The chemical problem at this site was its mixed surface: hydrophobic side chains on loops and strands lay among carboxylates, amides and an arginine. A binder has to cover nonpolar groups like these without leaving their polar neighbours buried and unpaired. The target was a cystatin domain-containing protein from catfish (Siluroidei), and the starting design was a helical minibinder of 75 residues. All structures and outcomes here came from computation, and nothing was measured in a binding experiment.

Target sequence: MKLYLILLLSVLSAVHWSHAQDVLEEEIVVRRVQPLGDWSVVNPNQEDVQQAAQKAVERFNVKSKAKKLFKLVEITSAQTKVTNVINYRINAIIGKTKCLKTEPQDLDSCVMAKKQLRCKFDVEYNPRNEEYTVEMSCNKKST

Starting binder: DELRELRRLLREVERARINNPAIRELQSDARRLIREIERIRRNPSRPSRRTIRRIRRLQRQAIFVLRIILRQLRQ

A model of the two together, with the target as the first chain:
Amino acid sequence: MKLYLILLLSVLSAVHWSHAQDVLEEEIVVRRVQPLGDWSVVNPNQEDVQQAAQKAVERFNVKSKAKKLFKLVEITSAQTKVTNVINYRINAIIGKTKCLKTEPQDLDSCVMAKKQLRCKFDVEYNPRNEEYTVEMSCNKKST
Amino acid sequence: DELRELRRLLREVERARINNPAIRELQSDARRLIREIERIRRNPSRPSRRTIRRIRRLQRQAIFVLRIILRQLRQ
């Protein structure tokens, strides 16, 4: 194969790249679509899911009118979507503790009360500035 | 070794040829971080504890994000 042929087969030109893009997109449709940009179910035990859930509970404690801190009890399901940010959909159970919100305390050492809430957390993590944004909807857990 | 893991993860993401601008920008950030670490290692002066702490934090953050990207690609 001549060197000129190898260079010509390089599709770095804008014109060839536009046409090749259409062909490549067709081949991608034949294969399974990559999950980037779409929601995927993930294991709740993954480190990133755990961190997102903890941030969500922290935000709940800030916004809540309750006098006591709540603590993450269980993540029941999780999904992630990667775009320009990392998005999480987390279903979790949080439990009221006996620790007051106004006291600096180690949450892990707090005694649990009986009240639990079932929460849906929509969490956005921006890796460029390390900021979490949380939207939440919580209801009393039914037995 | 966090630097070795960071390089490995970055190579795998680069091999995927992802056409997402935000992911490409994260790859570029990771390359700049690796170059900064290599520059520090070549410098005969010892880096400050604050610099070491910042670099380790940035390495862990980059590893964290790259692992999430690769997990999503493999699903």
């Amino acid at each position: 194969m001549k060197l000129y042929l190898i260079l010509l087969l390089s599709v770095l030109s804008a014109v060839h790249w536009s046409h090749a893009q259409d062909v490549l997109e067709e081949e991608i449709v034949v294969r399974r679509v990559q999950p980037l940009g779409d929601w995927s179910v993930v294991n709740p035990n993954q480190e990133d899911v755990q961190q997102a859930a903890q941030k969500a509970v922290e935000r709940f404690n800030v916004k809540s009118k309750a006098k006591k801190l709540f603590k993450l009890v269980e993540i029941t399901s999780a999904q992630t979507k990667v775009t320009n940010v990392i998005n999480y959909r987390i279903n979790a159970i949080i439990g009221k503790t006996k620790c007051l919100k106004t006291e600096p305390q180690d949450l892990d050492s707090c005694v649990m009360a009986k009240k639990q809430l079932r929460c849906k957390f929509d969490v956005e993590y921006n890796p460029r500035n390390e900021e979490y944004t949380v939207e939440m909807s919580c209801n009393k857990k039914s037995t | 070794d966090e630097l070795r893991e960071l390089r490995r993860l970055l190579r795998e993401v680069e091999r995927a040829r992802i056409n997402n601008p935000a992911i490409r920008e994260l790859q570029s950030d990771a390359r700049r971080l690796i170059r900064e670490i290599e520059r520090i290692r070549r410098n005969p002066s010892r880096p400050s504890r604050r610099t070491i702490r910042r670099i380790r934090r940035l390495q862990r953050q980059a590893i964290f994000v790259l692992r999430i990207i690769l997990r999503q690609l493999r699903q």

Each variant was made from, and compared with, the best design up to that point, called the parent sequence.

## Variant 1: E25T

Glu25, on binder helix 2, lay against the target's Arg128 and formed a salt bridge with it. Changing it to threonine was disfavored by the calculation. The variant had no reliable binding pose from which to read new contacts. Threonine is short and neutral, so it probably could not replace the charge pairing. Glu25 stayed.

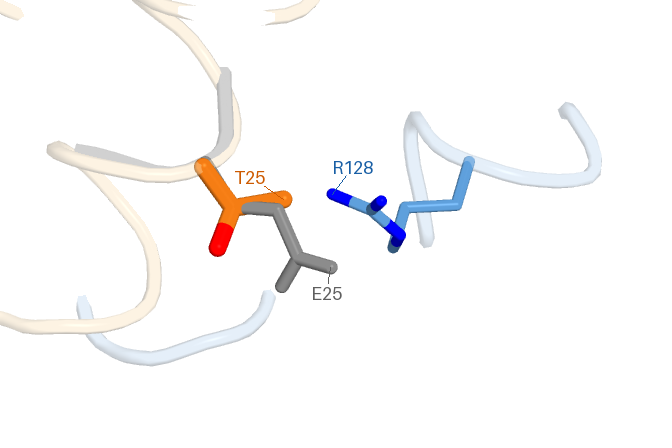
E25T beside target Arg128, with the old side chain in gray, the new one in orange and the target in blue. Only one of the repeated predictions is pictured each time, with dashes for its possible hydrogen bonds; the text goes by what most predictions agree on, which may be fewer bonds.

## Variant 2: A22F

Ala22, also on helix 2, touched only the target's Asn84. With phenylalanine there, predicted binding was much stronger. The ring reached target Val82, Val85 and Pro127 as well as Asn84, and binder Phe64 picked up a contact with target Glu47. The larger side chain likely covered a mostly nonpolar patch that a methyl group had left open. A22F became the parent sequence.

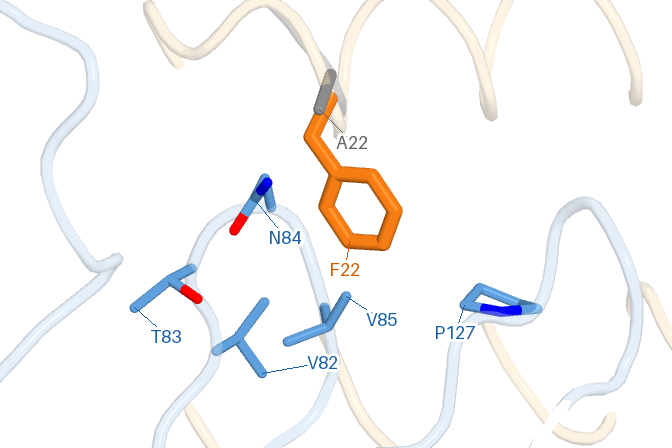
A22F with target Val82, Thr83, Asn84, Val85 and Pro127.

## Variant 3: F64R

On helix 3, Phe64 rested against target Glu47, Asp48, Gln51 and Tyr125. An arginine in its place underperformed in silico and was dropped. It only grazed Glu47. A positive charge near acidic residues looks attractive, but a flexible, solvent-exposed arginine may have gained too little to make up for the ring's lost packing.

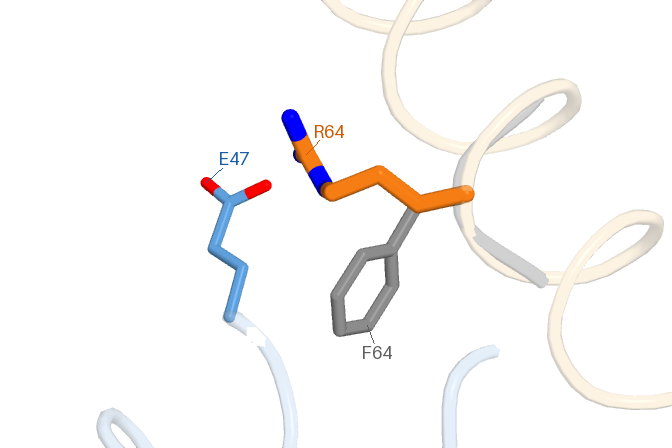
F64R next to target Glu47.

## Variant 4: D29Q

Asp29 on helix 2 shared the target's Arg128 with binder Glu25, making its own salt bridge. The modelled interaction got much weaker with glutamine, and the binder could not be placed with confidence. An amide can hydrogen-bond but carries no charge, which suggested that the carboxylate mattered here too. The parent sequence kept Asp29.

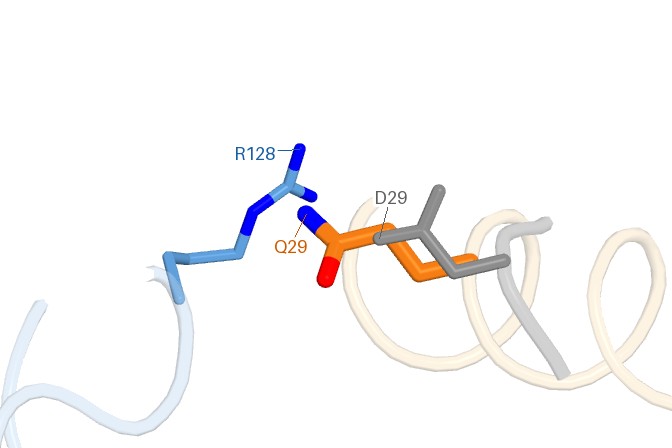
D29Q and the target's Arg128.

## Variant 5: R71Y

Arg71 on helix 3 leaned on target Val42, hydrogen-bonded to Gln46 and formed a salt bridge with Asp48. Tyrosine was predicted to destabilize the complex substantially and was not kept. No dependable pose emerged. A rigid, neutral phenol presumably could not reproduce arginine's combination of reach, hydrogen bonding and charge in that location.

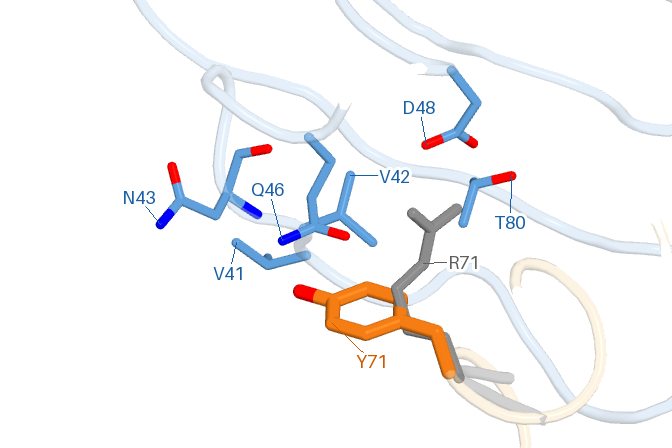
R71Y among target residues including Val42, Gln46 and Asp48.

## Variant 6: I23L

In the parent sequence, Ile23 on helix 2 touched Leu36 in a target loop. The calculation strongly disfavored its isomer, leucine, so Ile23 remained. The variant's placement was uncertain. Moving the branch point may have spoiled a close fit, though the known contact did not explain so large an effect.

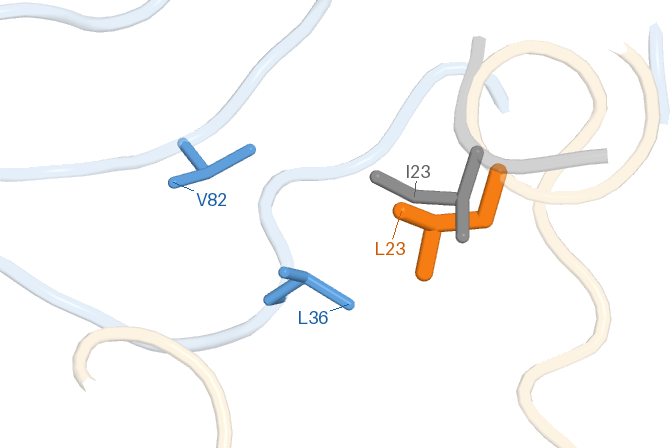
I23L near target Leu36 and Val82.

## Variant 7: Q72M

Gln72, late in helix 3, sat against target Leu36 and Val82 and hydrogen-bonded to the backbone of Asp38. Predicted binding was far weaker with methionine, and the mutation was discarded. There was no trustworthy pose to inspect. Methionine might suit the nonpolar neighbours, but it lacks the amide, so losing the backbone hydrogen bond was a plausible cause.

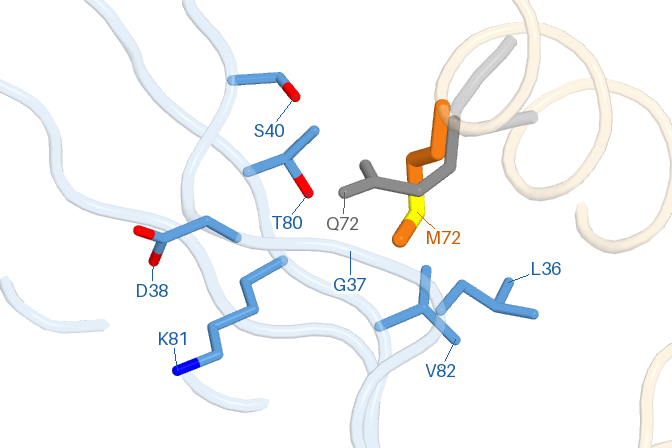
Q72M with surrounding target residues, including Leu36, Asp38 and Val82.

## Variant 8: F64H

Here histidine replaced the binder's Phe64, which lay across target Glu47, Asp48, Gln51 and Tyr125. This variant underperformed the parent sequence by a wide margin in silico and was set aside.

His64 retained only Glu47 and Asp48, and the binder shifted. Its Gln72 gained contact with target Lys81 and a hydrogen bond to the Val82 backbone, and its Gln75 bonded to the backbone of target Asp38. However, binder Arg71 lost its salt bridge to Asp48. The smaller, more polar ring probably seated the helix less well, and the new hydrogen bonds apparently did not compensate.

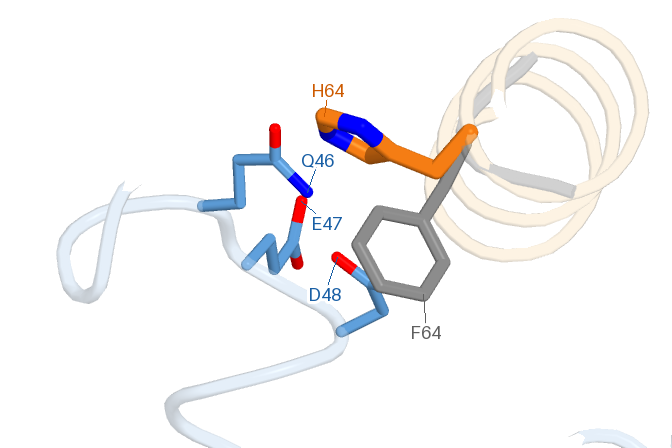
F64H alongside target Gln46, Glu47 and Asp48.

## Variant 9: F22N

The binder's Phe22 covered target Val82, Asn84, Val85 and Pro127. Substituting asparagine made the modelled interaction much weaker, so Phe22 was retained. Only the Asn84 contact survived, as with the original alanine. In the shifted pose, binder Gln61 gained a hydrogen bond to target Glu130, while Phe64 lost target Gln51 and Arg71 lost its bond to target Gln46. Together, the residues seen at position 22 pointed to a need for nonpolar bulk.

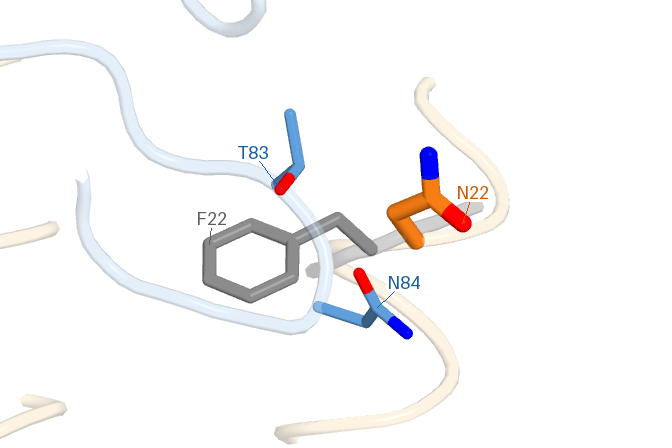
F22N by target Thr83 and Asn84.

## Variant 10: Q72K

This mutation put lysine where binder Gln72 met target Leu36, Val82 and the Asp38 backbone. It was heavily disfavored by the calculation and was not carried forward. No well-defined pose resulted. Lysine can donate hydrogen bonds, but with different geometry and a charge that is costly to bury. Taken with Q72M, this suggested a specific preference for the neutral amide.

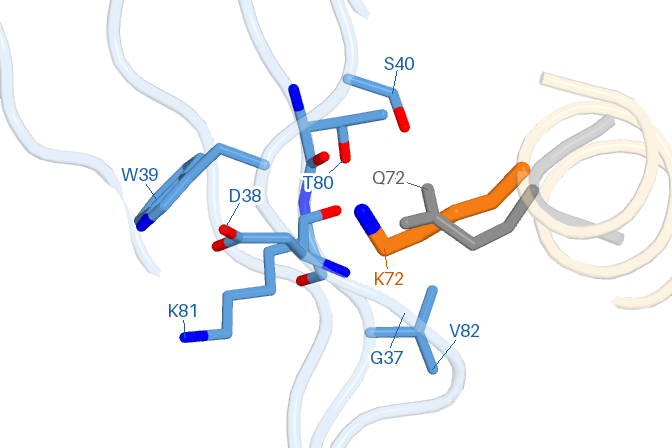
Q72K with nearby target residues, including Gly37, Asp38, Ser40 and Val82.

## Variant 11: Q75V

Gln75, the binder's C-terminal residue, lay just beyond helix 3 and touched target Ser40. Valine left predicted binding about the same. It still touched Ser40, although the pose moved. This peripheral contact seemed to depend little on side-chain chemistry, and the parent sequence was left as it was.

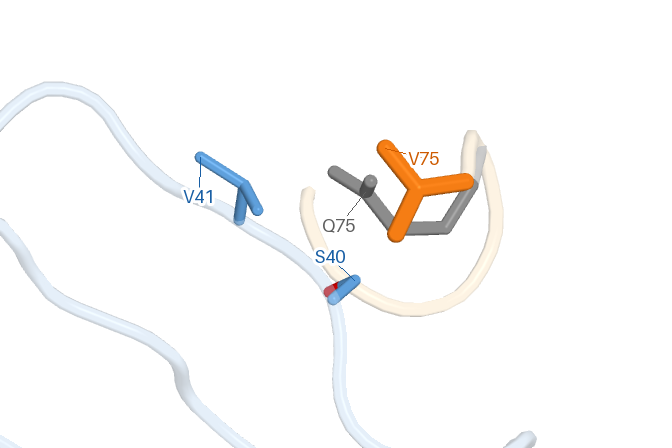
Q75V beside target Ser40 and Val41.

## Variant 12: I69M

Ile69 on helix 3 was another binder residue in contact with target Leu36. Methionine was predicted to destabilize the complex severely, and Ile69 stayed. The binding geometry could not be assigned reliably. Although equally nonpolar in character, a longer and more flexible chain may have fitted poorly where compact isoleucine had been.

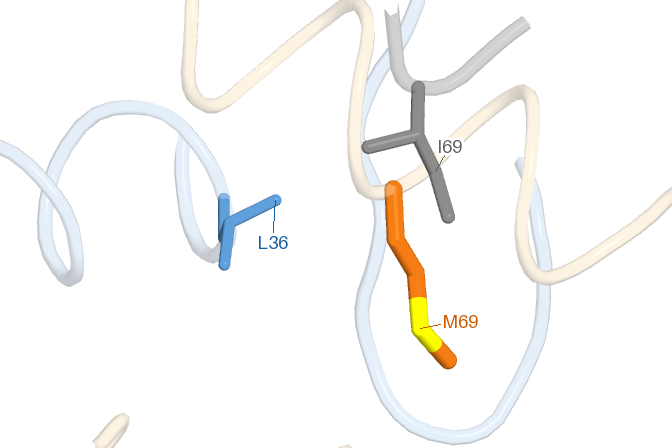
I69M and target Leu36.

## Variant 13: I68T

The neighbouring binder residue, Ile68, contacted target Asp48 and Ile86. With threonine, the design greatly underperformed in silico and was rejected. It gave no convincing pose. Threonine keeps the beta branch but is smaller and carries a hydroxyl, so it likely gave up hydrophobic contact with Ile86.

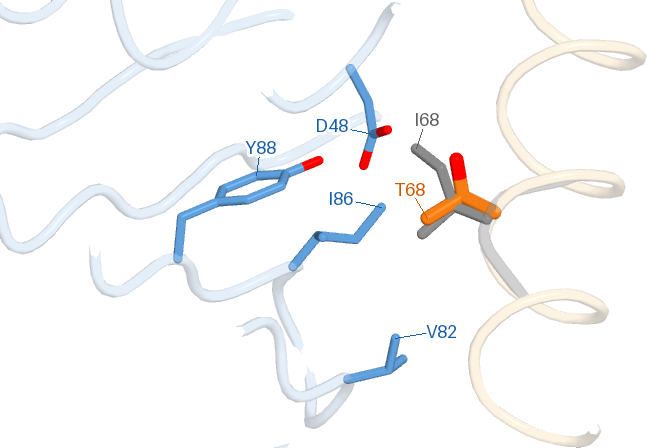
I68T amid target Asp48, Val82, Ile86 and Tyr88.

## Variant 14: F64M

Methionine took the place of binder Phe64, whose partners were still target Glu47, Asp48, Gln51 and Tyr125. The modelled interaction got stronger, making A22F+F64M the parent sequence.

Met64 held Glu47, Asp48 and Gln51 but no longer touched Tyr125. Farther along the helix, binder Gln72 gained a contact with target Gly37 and a hydrogen bond to the Val82 backbone. Given the arginine and histidine results, this position seemed to prefer a nonpolar side chain, perhaps lying along the carbon portions of those polar target residues. Methionine's flexibility may have let the helix settle better than the phenyl ring had.

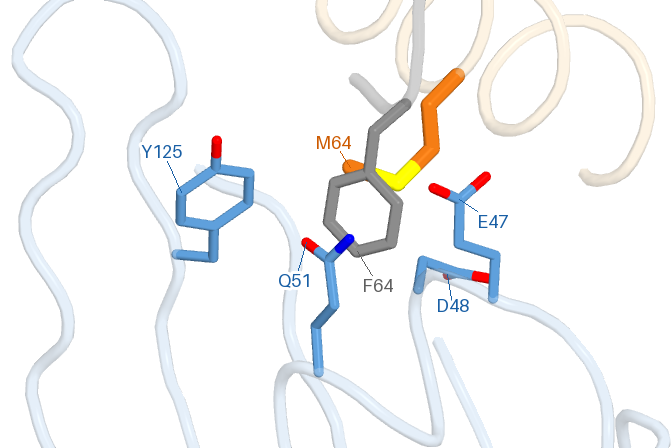
F64M with target Glu47, Asp48, Gln51 and Tyr125.

## Variant 15: L26Q

Leu26 on helix 2 nestled against target Pro127 and Arg128. Glutamine gave much weaker predicted binding and was not adopted. It made only glancing contact with those residues. Binder Phe22 also lost target Val85, and Met64 lost target Glu47 and Gln51. Leucine's nonpolar packing therefore appeared to help seat both helices.

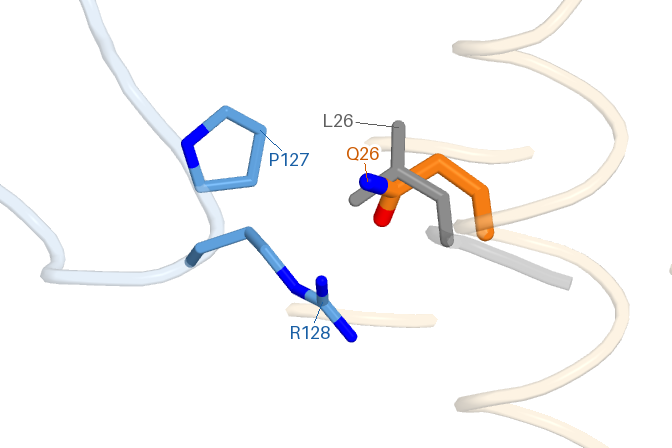
L26Q next to target Pro127 and Arg128.

## Variant 16: R71W

Tryptophan replaced binder Arg71, which touched target Val42, hydrogen-bonded to Gln46 and paired with Asp48. The calculation had no clear preference between this variant and the parent sequence, so Arg71 stayed. The binder adopted a different pose, with Trp71 against target Asn84. That alternative arrangement may have offset the lost polar contacts in a way that tyrosine could not. The tie thus did not show that tryptophan could do arginine's job.

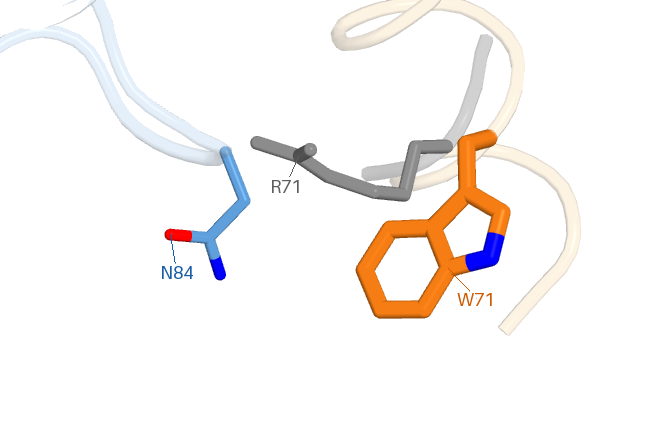
R71W and target Asn84.

## Variant 17: R49D

Arg49 on binder helix 3 had no persistent contact with the target. Reversing its charge with aspartate left the modelled interaction essentially unchanged, and the mutation was not kept. Asp49 likewise found no steady partner, although binder Ile18 lost contact with target Leu36. The position was probably too far from the interface for its charge to matter much.

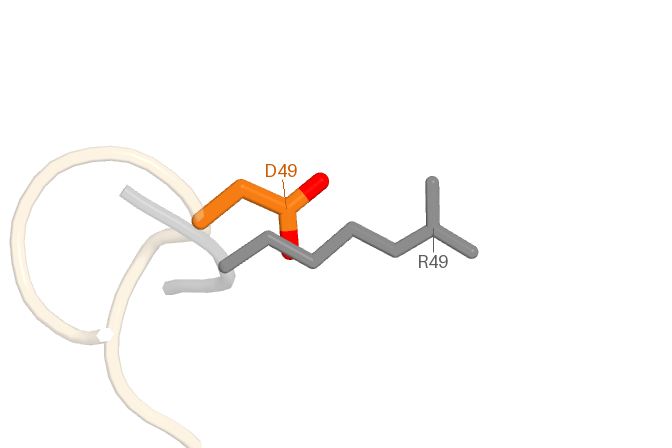
R49D, with no target residue close enough to be drawn.

## What the predictions favored

The best design overall was A22F+F64M, which far outperformed the starting binder in silico and had a confidently predicted interface.

Final binder: DELRELRRLLREVERARINNPFIRELQSDARRLIREIERIRRNPSRPSRRTIRRIRRLQRQAIMVLRIILRQLRQ

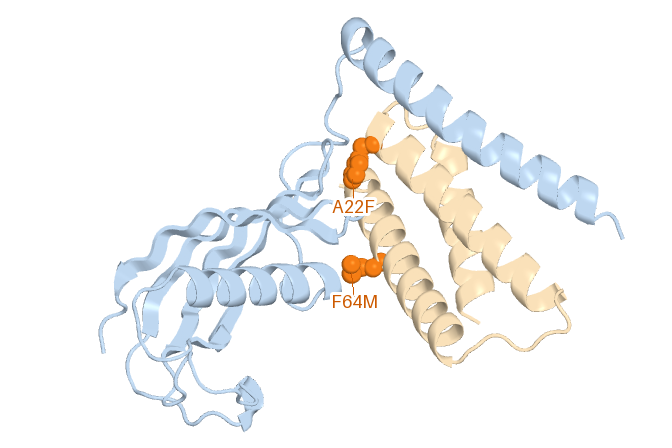
The final complex, with the target in pale blue, the binder in pale orange and the side chains changed by A22F+F64M as orange spheres.

The predictions favored closely fitted nonpolar packing. On helix 2, that meant a large hydrophobic residue, Phe22, over target Val82, Val85 and Pro127, with Leu26 against target Pro127 and Arg128. On helix 3, it meant flexible Met64 along the target's acidic helix and Ile68 against target Ile86. Isoleucine was preferred at binder positions 23 and 69, both of which touched target Leu36 in the A22F design.

Around that packing, the calculations favored matched polar groups: binder Glu25 and Asp29 for target Arg128, the Gln72 amide for the target backbone, and, in this pose, Arg71 for target Gln46 and Asp48. Binder Arg57 and Gln61 also engaged the region around target Glu130, but were never varied.

The changes to avoid, by these predictions, were neutralizing the helix 2 acids, putting polar residues at binder positions 22, 26, 64 or 68, and trading Gln72 for methionine or lysine or Arg71 for tyrosine. Even conservative hydrophobic swaps could be costly, whereas positions 49 and 75 tolerated the mutations tried.